Designing a nanobody against a bacterial HicB family protein

The target is a HicB family protein from bacteria, possibly a single domain of it.

Target sequence: MNFKIEIEREDDGRWIAEVPDLPGVMTYGKSRDEAMAHVQALALRVLADRLDHAETAPDPLSVTFKAA

Starting nanobody, 126 residues: QVQLQESGGGLVQAGGSLRLSCAASERTDDIYTVGWFRQGPGKEREFAAAIDWRDGSTYYADSVKGRFTISRDNDKNTVYLQMNSLKPDDTAVYYCAASRFYLPGLVGIEAVYDYWGQGTQVTVSS

Computed backbone of the complex, before any changes:
């Protein structure tokens, strides 16, 4: 699974990061690095939740994040 | 490590009210979201309400909207759940949970919460 991270600085100085292919996965950080770390951690928790609620996970997952 | 302690549970008649409290330990600076989940007898745990710790935005499950109000007191590191017009179906163990993430679209997903309290029992009799 290959996920694109979209990240930008908002006018109020916060950094917002999003993984568009995972609905609802977006978050803020005080810096670009923090927002990047937070959004990846959040994405991995969402994926873990999907696995815990899936009846089958027949193949091992490979997860890659790429920032713009 | 953040520790969460719930209080305010108990026995109440249908139509009554209770206020739950969730006190957080010293490390609240890393918390963006605090939520309440509940697990009724024989049911899976479900989302009830959440609040953004910093800006005060609130979120409610449809089953409690209009009856429950979540609020915060940042000076006391405490989140409250005011529960009004209680019904027997509101009987559950209520859990406080906290997340280091900004979660507006994900407040109902248990996996995104880092810290959990031990729960407090709320029983609503008819």
């Amino acid at each position: 699974m290959n996920f694109k991270i979209e990240i930008e600085r908002e006018d109020d100085g916060r950094w917002i990061a999003e993984v568009p292919d995972l609905p609802g996965v977006m978050t803020y950080g005080k810096s670009r690095d923090e927002a990047m770390a937070h959004v990846q951690a959040l994405a991995l928790r969402v994926l873990a939740d999907r696995l815990d609620h899936a009846e089958t996970a027949p193949d091992p997952l490979s997860v890659t994040f790429k920032a713009a | 490590q953040v520790q969460l302690q719930e209080s305010g549970g108990g026995l109440v008649q249908a139509g009554g009210s209770l206020r739950l409290s969730c006190a957080a330990s010293e490390r609240t600076d890393d918390i963006y979201t605090v939520g309440w989940f509940r697990q009724g007898p024989g049911k899976e745990r479900e989302f009830a309400a959440a609040i953004d710790w910093r800006d005060g935005s609130t979120y409610y499950a449809d089953s409690v909207k209009g009856r429950f109000t979540i609020s915060r007191d940042n000076d006391k590191n405490t989140v409250y759940l005011q529960m009004n017009s209680l019904k027997p179906d509101d009987t559950a163990v209520y859990y406080c949970a906290a997340s280091r993430f900004y979660l507006p679209g994900l407040v109902g997903i248990e996996a995104v919460y880092d810290y959990w309290g031990q729960g407090t029992q709320v029983t609503v009799s008819s």

The site combines a helical face of the target (Glu34, His38, Ala41, Leu42, Arg45, Val46 and Asp49), strand residues (Arg14, Met26, Thr27 and Tyr28) and loop residues (Pro23, Gly24, Val25 and Lys30). The starting nanobody meets it mainly through CDR3, its third binding loop. Numbering runs sequentially along each chain, without an antibody numbering scheme.

Nothing here is measured: every structure and every outcome is a computed prediction. Each mutant is built on the running best and compared with it, and its mutations are kept only if it comes out ahead. All mutations are in the nanobody.

1. What happens when Leu106Phe, Ile109Val and Val112Glu are made together in CDR3? Result: The mutant is expected to be a weaker binder. In the starting design, Leu106 lies against target Gly24, Val25, Leu42 and Val46, Ile109 against target Asp49, and Val112 against target Leu42. The mutant cannot be placed reliably. A rigid ring or a charge beside target Leu42 could be responsible, but the effects cannot be separated.

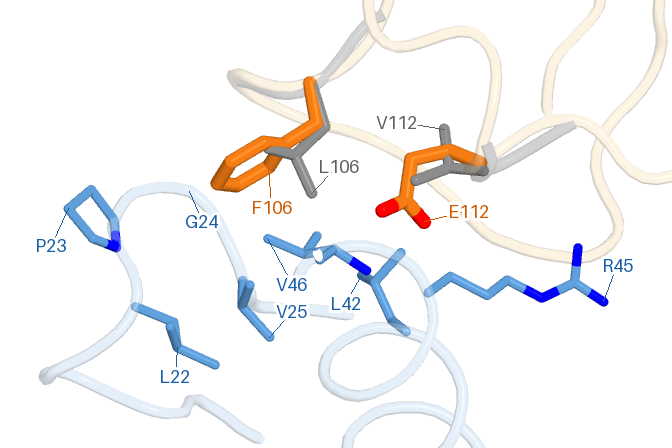
Leu106Phe and Val112Glu, laid onto the earlier pose near target Val25, Leu42 and Arg45, with old side chains gray, new ones orange and target residues blue. Throughout, dashed lines are the polar contacts of just the one model drawn; the discussion ignores those that don't recur across predictions.

2. How does Phe101Ile fare in CDR3? Result: It is predicted to be harmful. The phenylalanine ring covers target His38, Ala41, Leu42 and Arg45 along the helix, and with isoleucine no dependable binding mode emerges. One inference is that the starting design, with its other contacts as they are, relies on the ring's broad surface.

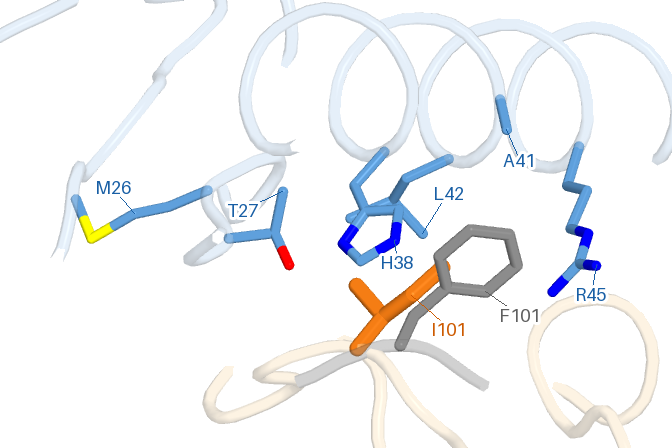
Phe101Ile beside target His38, Ala41, Leu42 and Arg45.

3. What about Asp55Gly in CDR2, with Arg100Pro and Val112Leu in CDR3? Result: The combination is predicted to be tolerated, with no gain. Position 55 has no lasting contact before or after. Pro100 removes a positive charge near target Arg45 and grazes target His38. Leu112 keeps target Leu42 and reaches Arg45, while nanobody Leu106 loses target Val46. These gains and losses may offset one another.

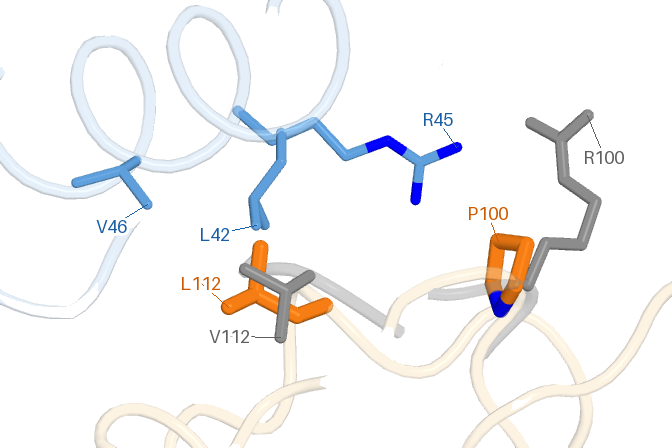
Val112Leu and Arg100Pro with target Leu42, Arg45 and Val46.

4. Does Arg100Asn, alone in CDR3, change anything? Result: It is predicted to be harmless but no improvement. Arg100 sits close to the like charge of target Arg45, whereas neutral asparagine makes no persistent contact. The repulsion seems to cost little, perhaps because long, flexible arginines can turn away from each other.

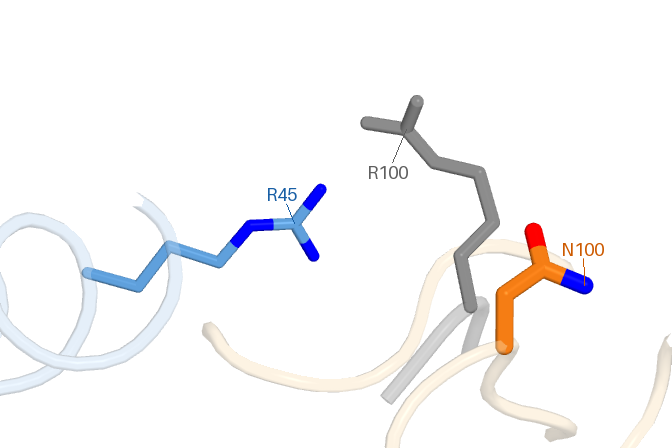
Arg100Asn near target Arg45.

5. How does the calculation treat Arg54Ser in CDR2 with Phe101Leu in CDR3? Result: It disfavors the pair. Arg54 has no regular partner on the target, while Phe101 spans the helix from target His38 to Arg45. The mutant's position is uncertain. Loss of the ring is the likelier cause, though this pair does not isolate it.

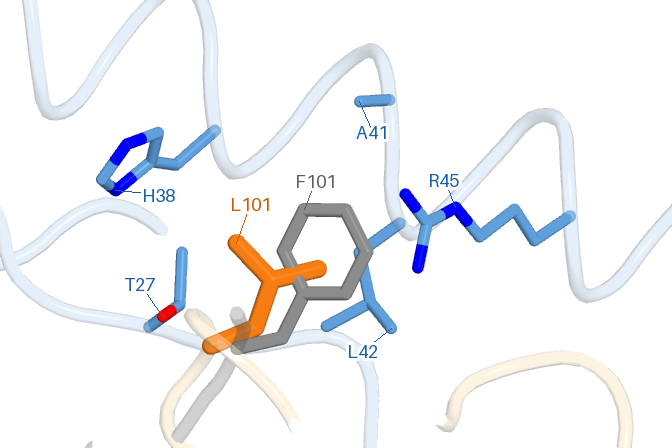
Phe101Leu with target His38, Ala41, Leu42 and Arg45.

6. What does Phe101Tyr do at the same CDR3 position? Result: It is predicted to leave binding about the same. Tyrosine keeps the contacts with target His38, Leu42 and Arg45, though not Ala41. The ring apparently does much the same job, and the added hydroxyl brings no evident benefit.

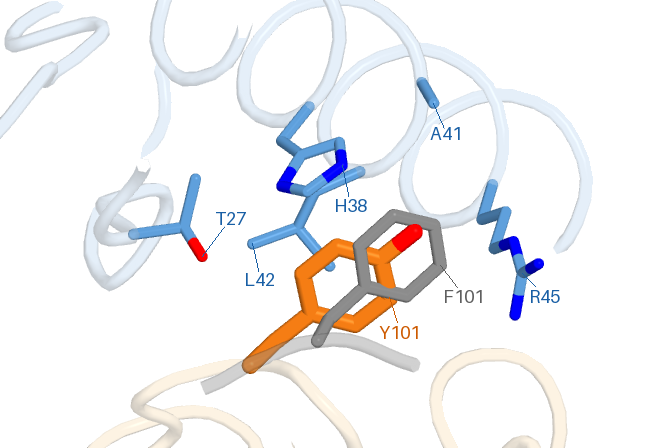
Phe101Tyr against target His38, Leu42 and Arg45.

7. What if Tyr32Asn in CDR1 joins Phe101Tyr and Val112Tyr in CDR3? Result: Together they are predicted to weaken binding. Beforehand, Tyr32 brushes target Tyr28, and Phe101 and Val112 both touch target Leu42. Afterwards, there is no trustworthy arrangement to inspect. Since Phe101Tyr is tolerated alone, suspicion falls on the other mutations, or on crowding between the new CDR3 tyrosines.

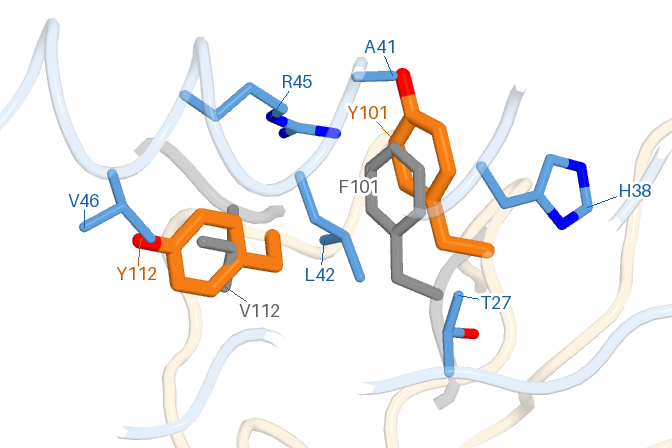
Phe101Tyr and Val112Tyr near target His38, Leu42 and Arg45.

8. And what of Phe101Val in CDR3? Result: A weaker binder is expected. Valine replaces the ring that covers target His38, Ala41, Leu42 and Arg45, and the model finds no convincing placement. This short side chain probably covers too little of the helix. The mutant is set aside, and the starting design remains the running best.

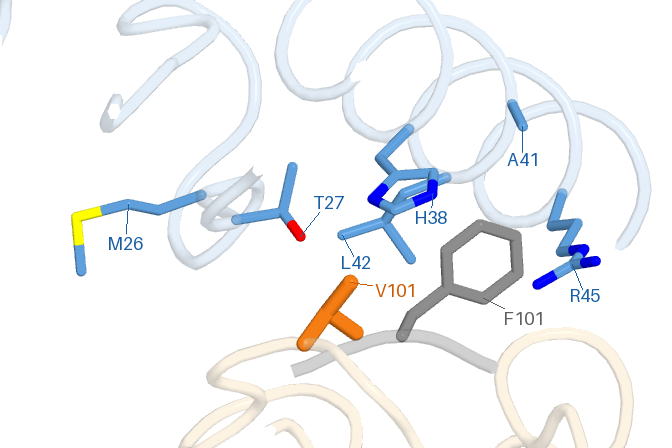
Phe101Val beside target His38, Ala41, Leu42 and Arg45.

9. How does Val112Trp in CDR3 turn out? Result: It is predicted to be damaging. Valine rests against target Leu42, but the tryptophan mutant has no well-defined docking position. Leucine is accommodated here in mutant 3, so a plausible reading is that the space admits a modest aliphatic group but not a large ring system.

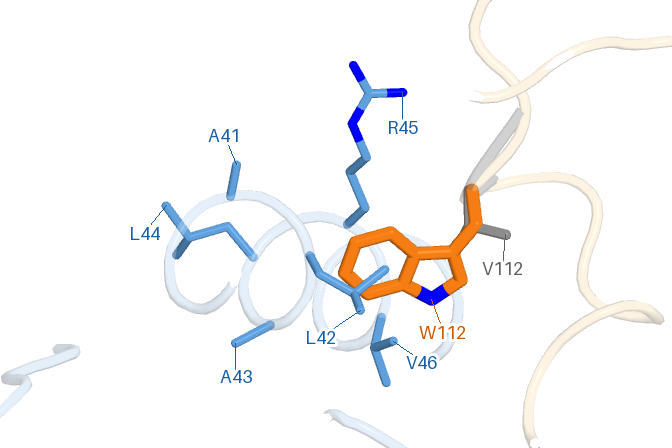
Val112Trp laid onto the earlier pose, near target Ala41, Leu42, Arg45 and Val46.

10. What follows from Tyr32Asp in CDR1 with Ala111His in CDR3? Result: The calculation neither favors nor disfavors them. Position 32 gives up its light touch on target Tyr28. Alanine only skims target Arg45 and Asp49, whereas His111 lies against target Arg45, Asp49 and Asp52, hydrogen-bonds to both aspartates and forms a backbone hydrogen bond with Arg45. These contacts do not explain the flat outcome, although exposed polar bonds often just replace bonds to water.

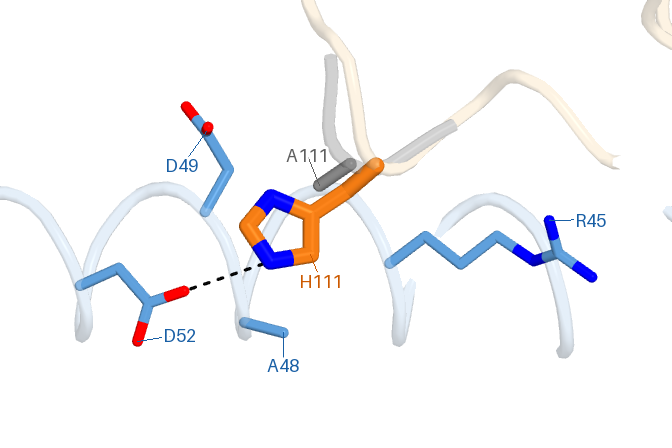
Ala111His with target Arg45, Asp49 and Asp52.

11. How do Tyr102Phe and Pro104Arg, both in CDR3, affect the design? Result: They are predicted to be tolerated, without advantage. Phe102 still lies against target Tyr28, but the backbone hydrogen bond between Tyr102 and target Thr27 is gone. Arg104 reaches target Met26, which proline does not steadily touch. A gain on the strand may be balancing a loss there.

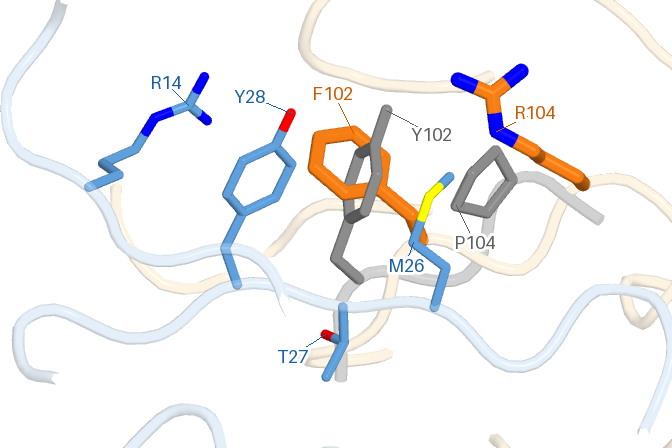
Tyr102Phe and Pro104Arg by target Met26, Thr27 and Tyr28.

12. What is the effect of Asp114Trp in CDR3? Result: It is predicted to weaken binding. Asp114 forms a salt bridge with target Arg45, which an uncharged tryptophan cannot do, and the mutant is not docked with any certainty. The charge pair may help hold this end of the loop on the helix.

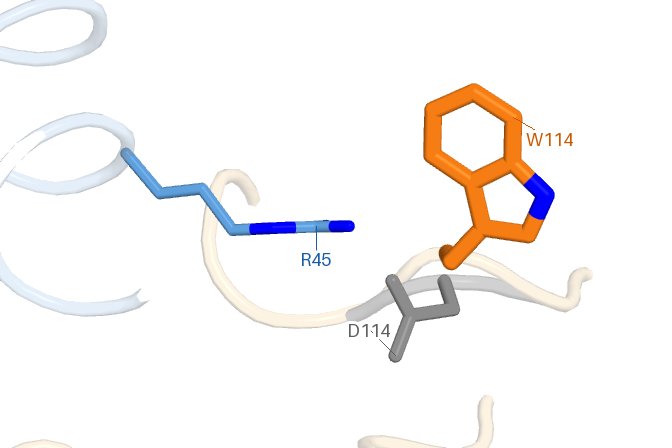
Asp114Trp laid onto the earlier pose, near target Arg45.

13. Where do Arg54Tyr in CDR2 and Leu106Glu in CDR3 lead? Result: The pair is predicted to be harmless, with no net benefit. Tyr54 grazes target Arg14, where Arg54 has no stable contact. Glu106 keeps target Val46 but loses Gly24, Val25 and Leu42, while nanobody Pro104 now meets target Met26. The new strand contacts might compensate for the lost nonpolar ones. The running best is still the starting design.

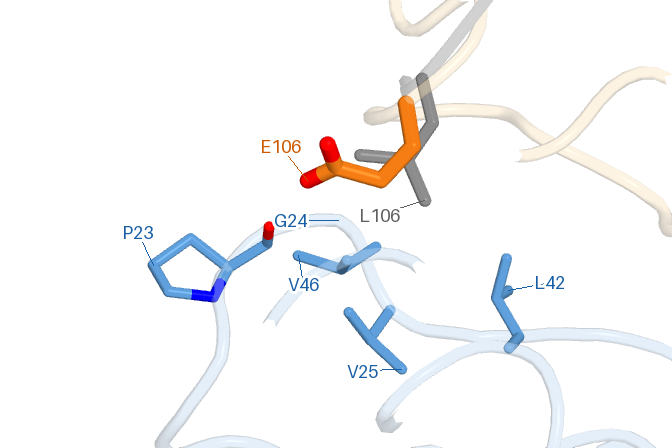
Leu106Glu with target Gly24, Val25, Leu42 and Val46.

14. What does Pro104Ile do in CDR3? Result: The mutant is expected to be a stronger binder. Proline has no consistent contact, whereas isoleucine settles against target Met26 and Tyr28, and nanobody Tyr32 gains a hydrogen bond to target Glu34. A branched hydrophobic side chain plausibly suits the sulfur-containing chain and aromatic ring on this strand, and removing proline may also let the loop adjust. Pro104Ile is carried forward in the new running best.

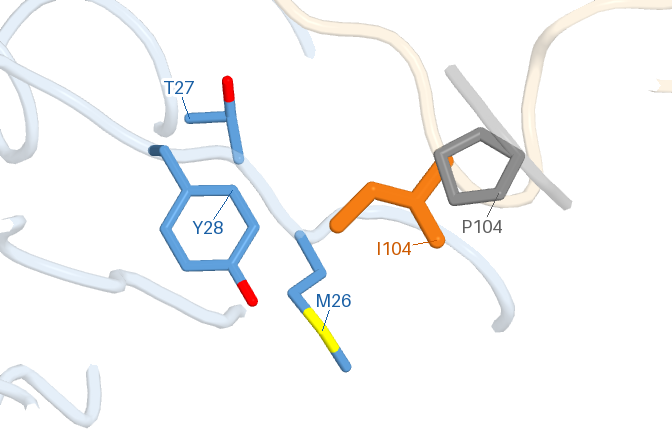
Pro104Ile against target Met26, Thr27 and Tyr28.

15. On this background, how does Leu106Phe fare alone in CDR3? Result: It is disfavored by the calculation. Leucine fits among target Gly24, Val25, Leu42 and Val46, where loop meets helix, and with phenylalanine the complex becomes uncertain. Both side chains are hydrophobic, so the ring's size or shape is the probable difficulty. Mutant 1 carries the same mutation and is also disfavored.

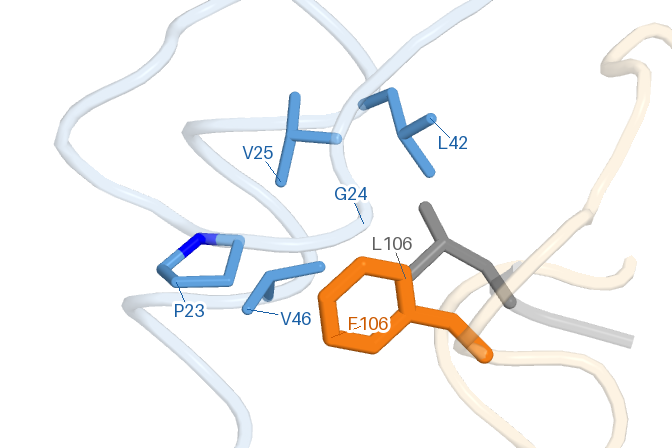
Leu106Phe near target Gly24, Val25, Leu42 and Val46.

16. What about Arg54Asn in CDR2 together with Asp114Tyr in CDR3? Result: The combination is predicted to be harmful. In the running best, Arg54 lies near the like charge of target Lys30, and Asn54 makes no lasting contact. Tyr114 leans on target Arg45 but cannot form the salt bridge, and nanobody Leu106 loses target Val46. Taken with mutant 12, this suggests that a ring is a poor substitute for the acid at 114.

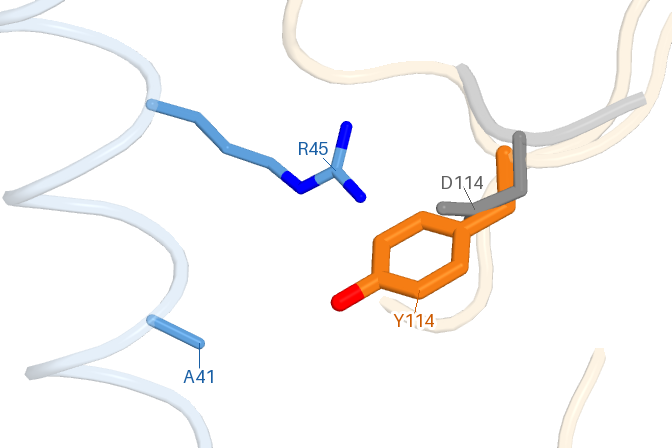
Asp114Tyr beside target Ala41 and Arg45.

17. What happens with Leu106Glu as the only mutation, again in CDR3? Result: It is predicted to be damaging. Leucine's contacts with target Gly24, Val25, Leu42 and Val46 give way to a complex with no reliable geometry. A charge is probably costly on this nonpolar patch. Its tolerance in mutant 13, which has Tyr54 and Pro104, suggests that the cost depends on the surrounding residues.

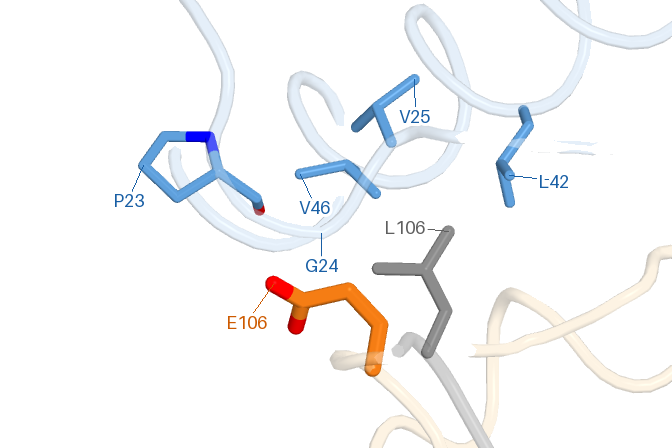
Leu106Glu near target Gly24, Val25, Leu42 and Val46.

18. How do Asp55Gly in CDR2 and Phe101Ile in CDR3 behave together? Result: The mutant is expected to be a much stronger binder. Gly55 gives up the salt bridge that Asp55 makes with target Arg14 in the running best. Ile101 keeps target His38, Ala41 and Leu42 but not Arg45. Elsewhere, nanobody Tyr32 presses against target Glu34, Ile104 reaches target Thr27, and the backbone hydrogen bond with target Arg45 passes from Ala111 to Val112. Leu106 loses target Val46, and Ala111 loses its close fit with target Asp49.

The nanobody seems to reseat itself, although the contacts do not explain so large a gain. Phe101Ile is harmful in the prediction for mutant 2, so its effect appears to depend on Ile104, Gly55 or both. Neither new mutation can be credited alone, and both pass into the running best.

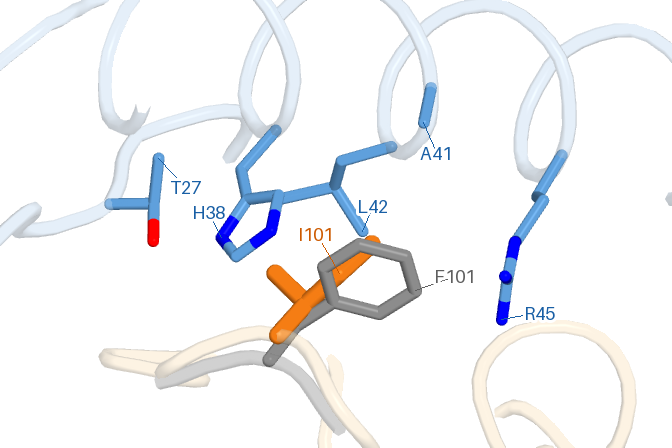
Phe101Ile with target His38, Ala41, Leu42 and Arg45.

19. What comes of Asp52Asn and Arg54Glu in CDR2, with Ile109Thr in CDR3? Result: They are predicted to be advantageous. Glu54 turns a like-charge encounter with target Lys30 into a salt bridge. Nanobody position 52 has no steady contact either way, and Thr109 only skims target Asp49, which isoleucine touches more fully. Nanobody Ala111 regains target Asp49, and Val112 now rests against target Arg45. The charge reversal is the most natural explanation, but it is not tested alone. All three mutations are kept.

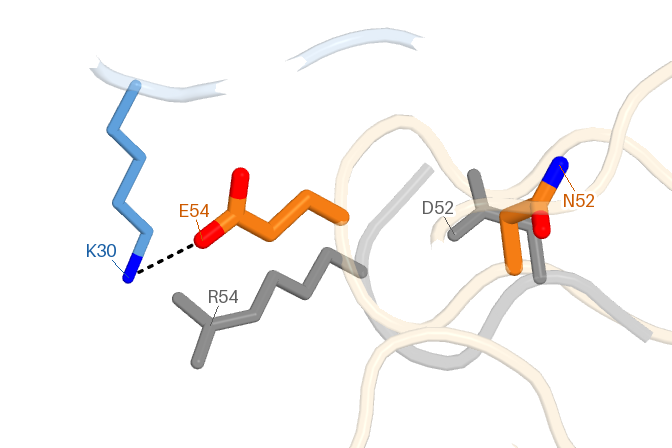
Arg54Glu and Asp52Asn with target Lys30.

The best design overall is mutant 19, carrying Asp52Asn, Arg54Glu, Asp55Gly, Phe101Ile, Pro104Ile and Ile109Thr. It is expected to be a much stronger binder than the starting nanobody, and its interface is modelled with confidence.

Final sequence: QVQLQESGGGLVQAGGSLRLSCAASERTDDIYTVGWFRQGPGKEREFAAAINWEGGSTYYADSVKGRFTISRDNDKNTVYLQMNSLKPDDTAVYYCAASRIYLIGLVGTEAVYDYWGQGTQVTVSS

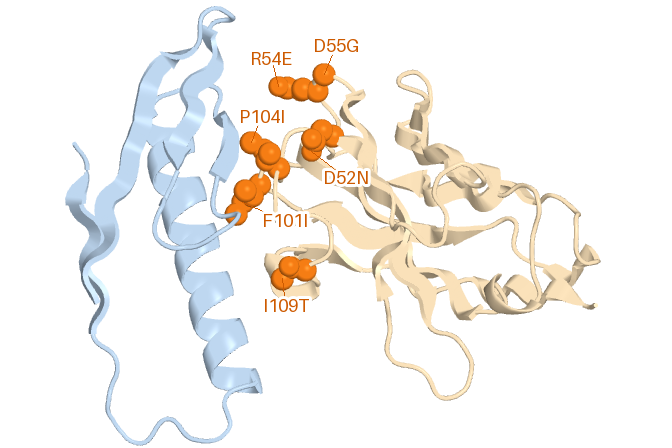
The whole final complex, with the target pale blue, the nanobody pale orange and side chains that differ from the start shown as orange spheres.

What does this target want from a binder? The predictions favor a hydrophobic CDR3 that spans strand and helix. On the strand, they favor isoleucine at 104 against target Met26, Thr27 and Tyr28, beside Tyr102, which touches Tyr28 and makes a backbone hydrogen bond with Thr27. Leucine at 106 covers target Gly24 and Val25. On the helix, position 101 needs a sizeable hydrophobic side chain over target His38 and Leu42: an aromatic ring in the starting context, or isoleucine alongside Ile104 and Gly55. A modest aliphatic residue at 112 suits target Leu42 and Arg45, with Ala111 next to target Asp49.

Around this core, the favored design has acids facing the target's positive charges, Asp114 with Arg45 and Glu54 with Lys30. Its Tyr32 lies against target Lys30, Glu34 and His38 and hydrogen-bonds to Glu34.

The predictions argue against large rings at 106, 112 and 114, valine at 101 in the starting context, and glutamate at 106 in the Ile104 background. They give no reason to prize added polar contacts at 111 or removal of the charge at 100, and they favor judging each mutation in the design that will carry it.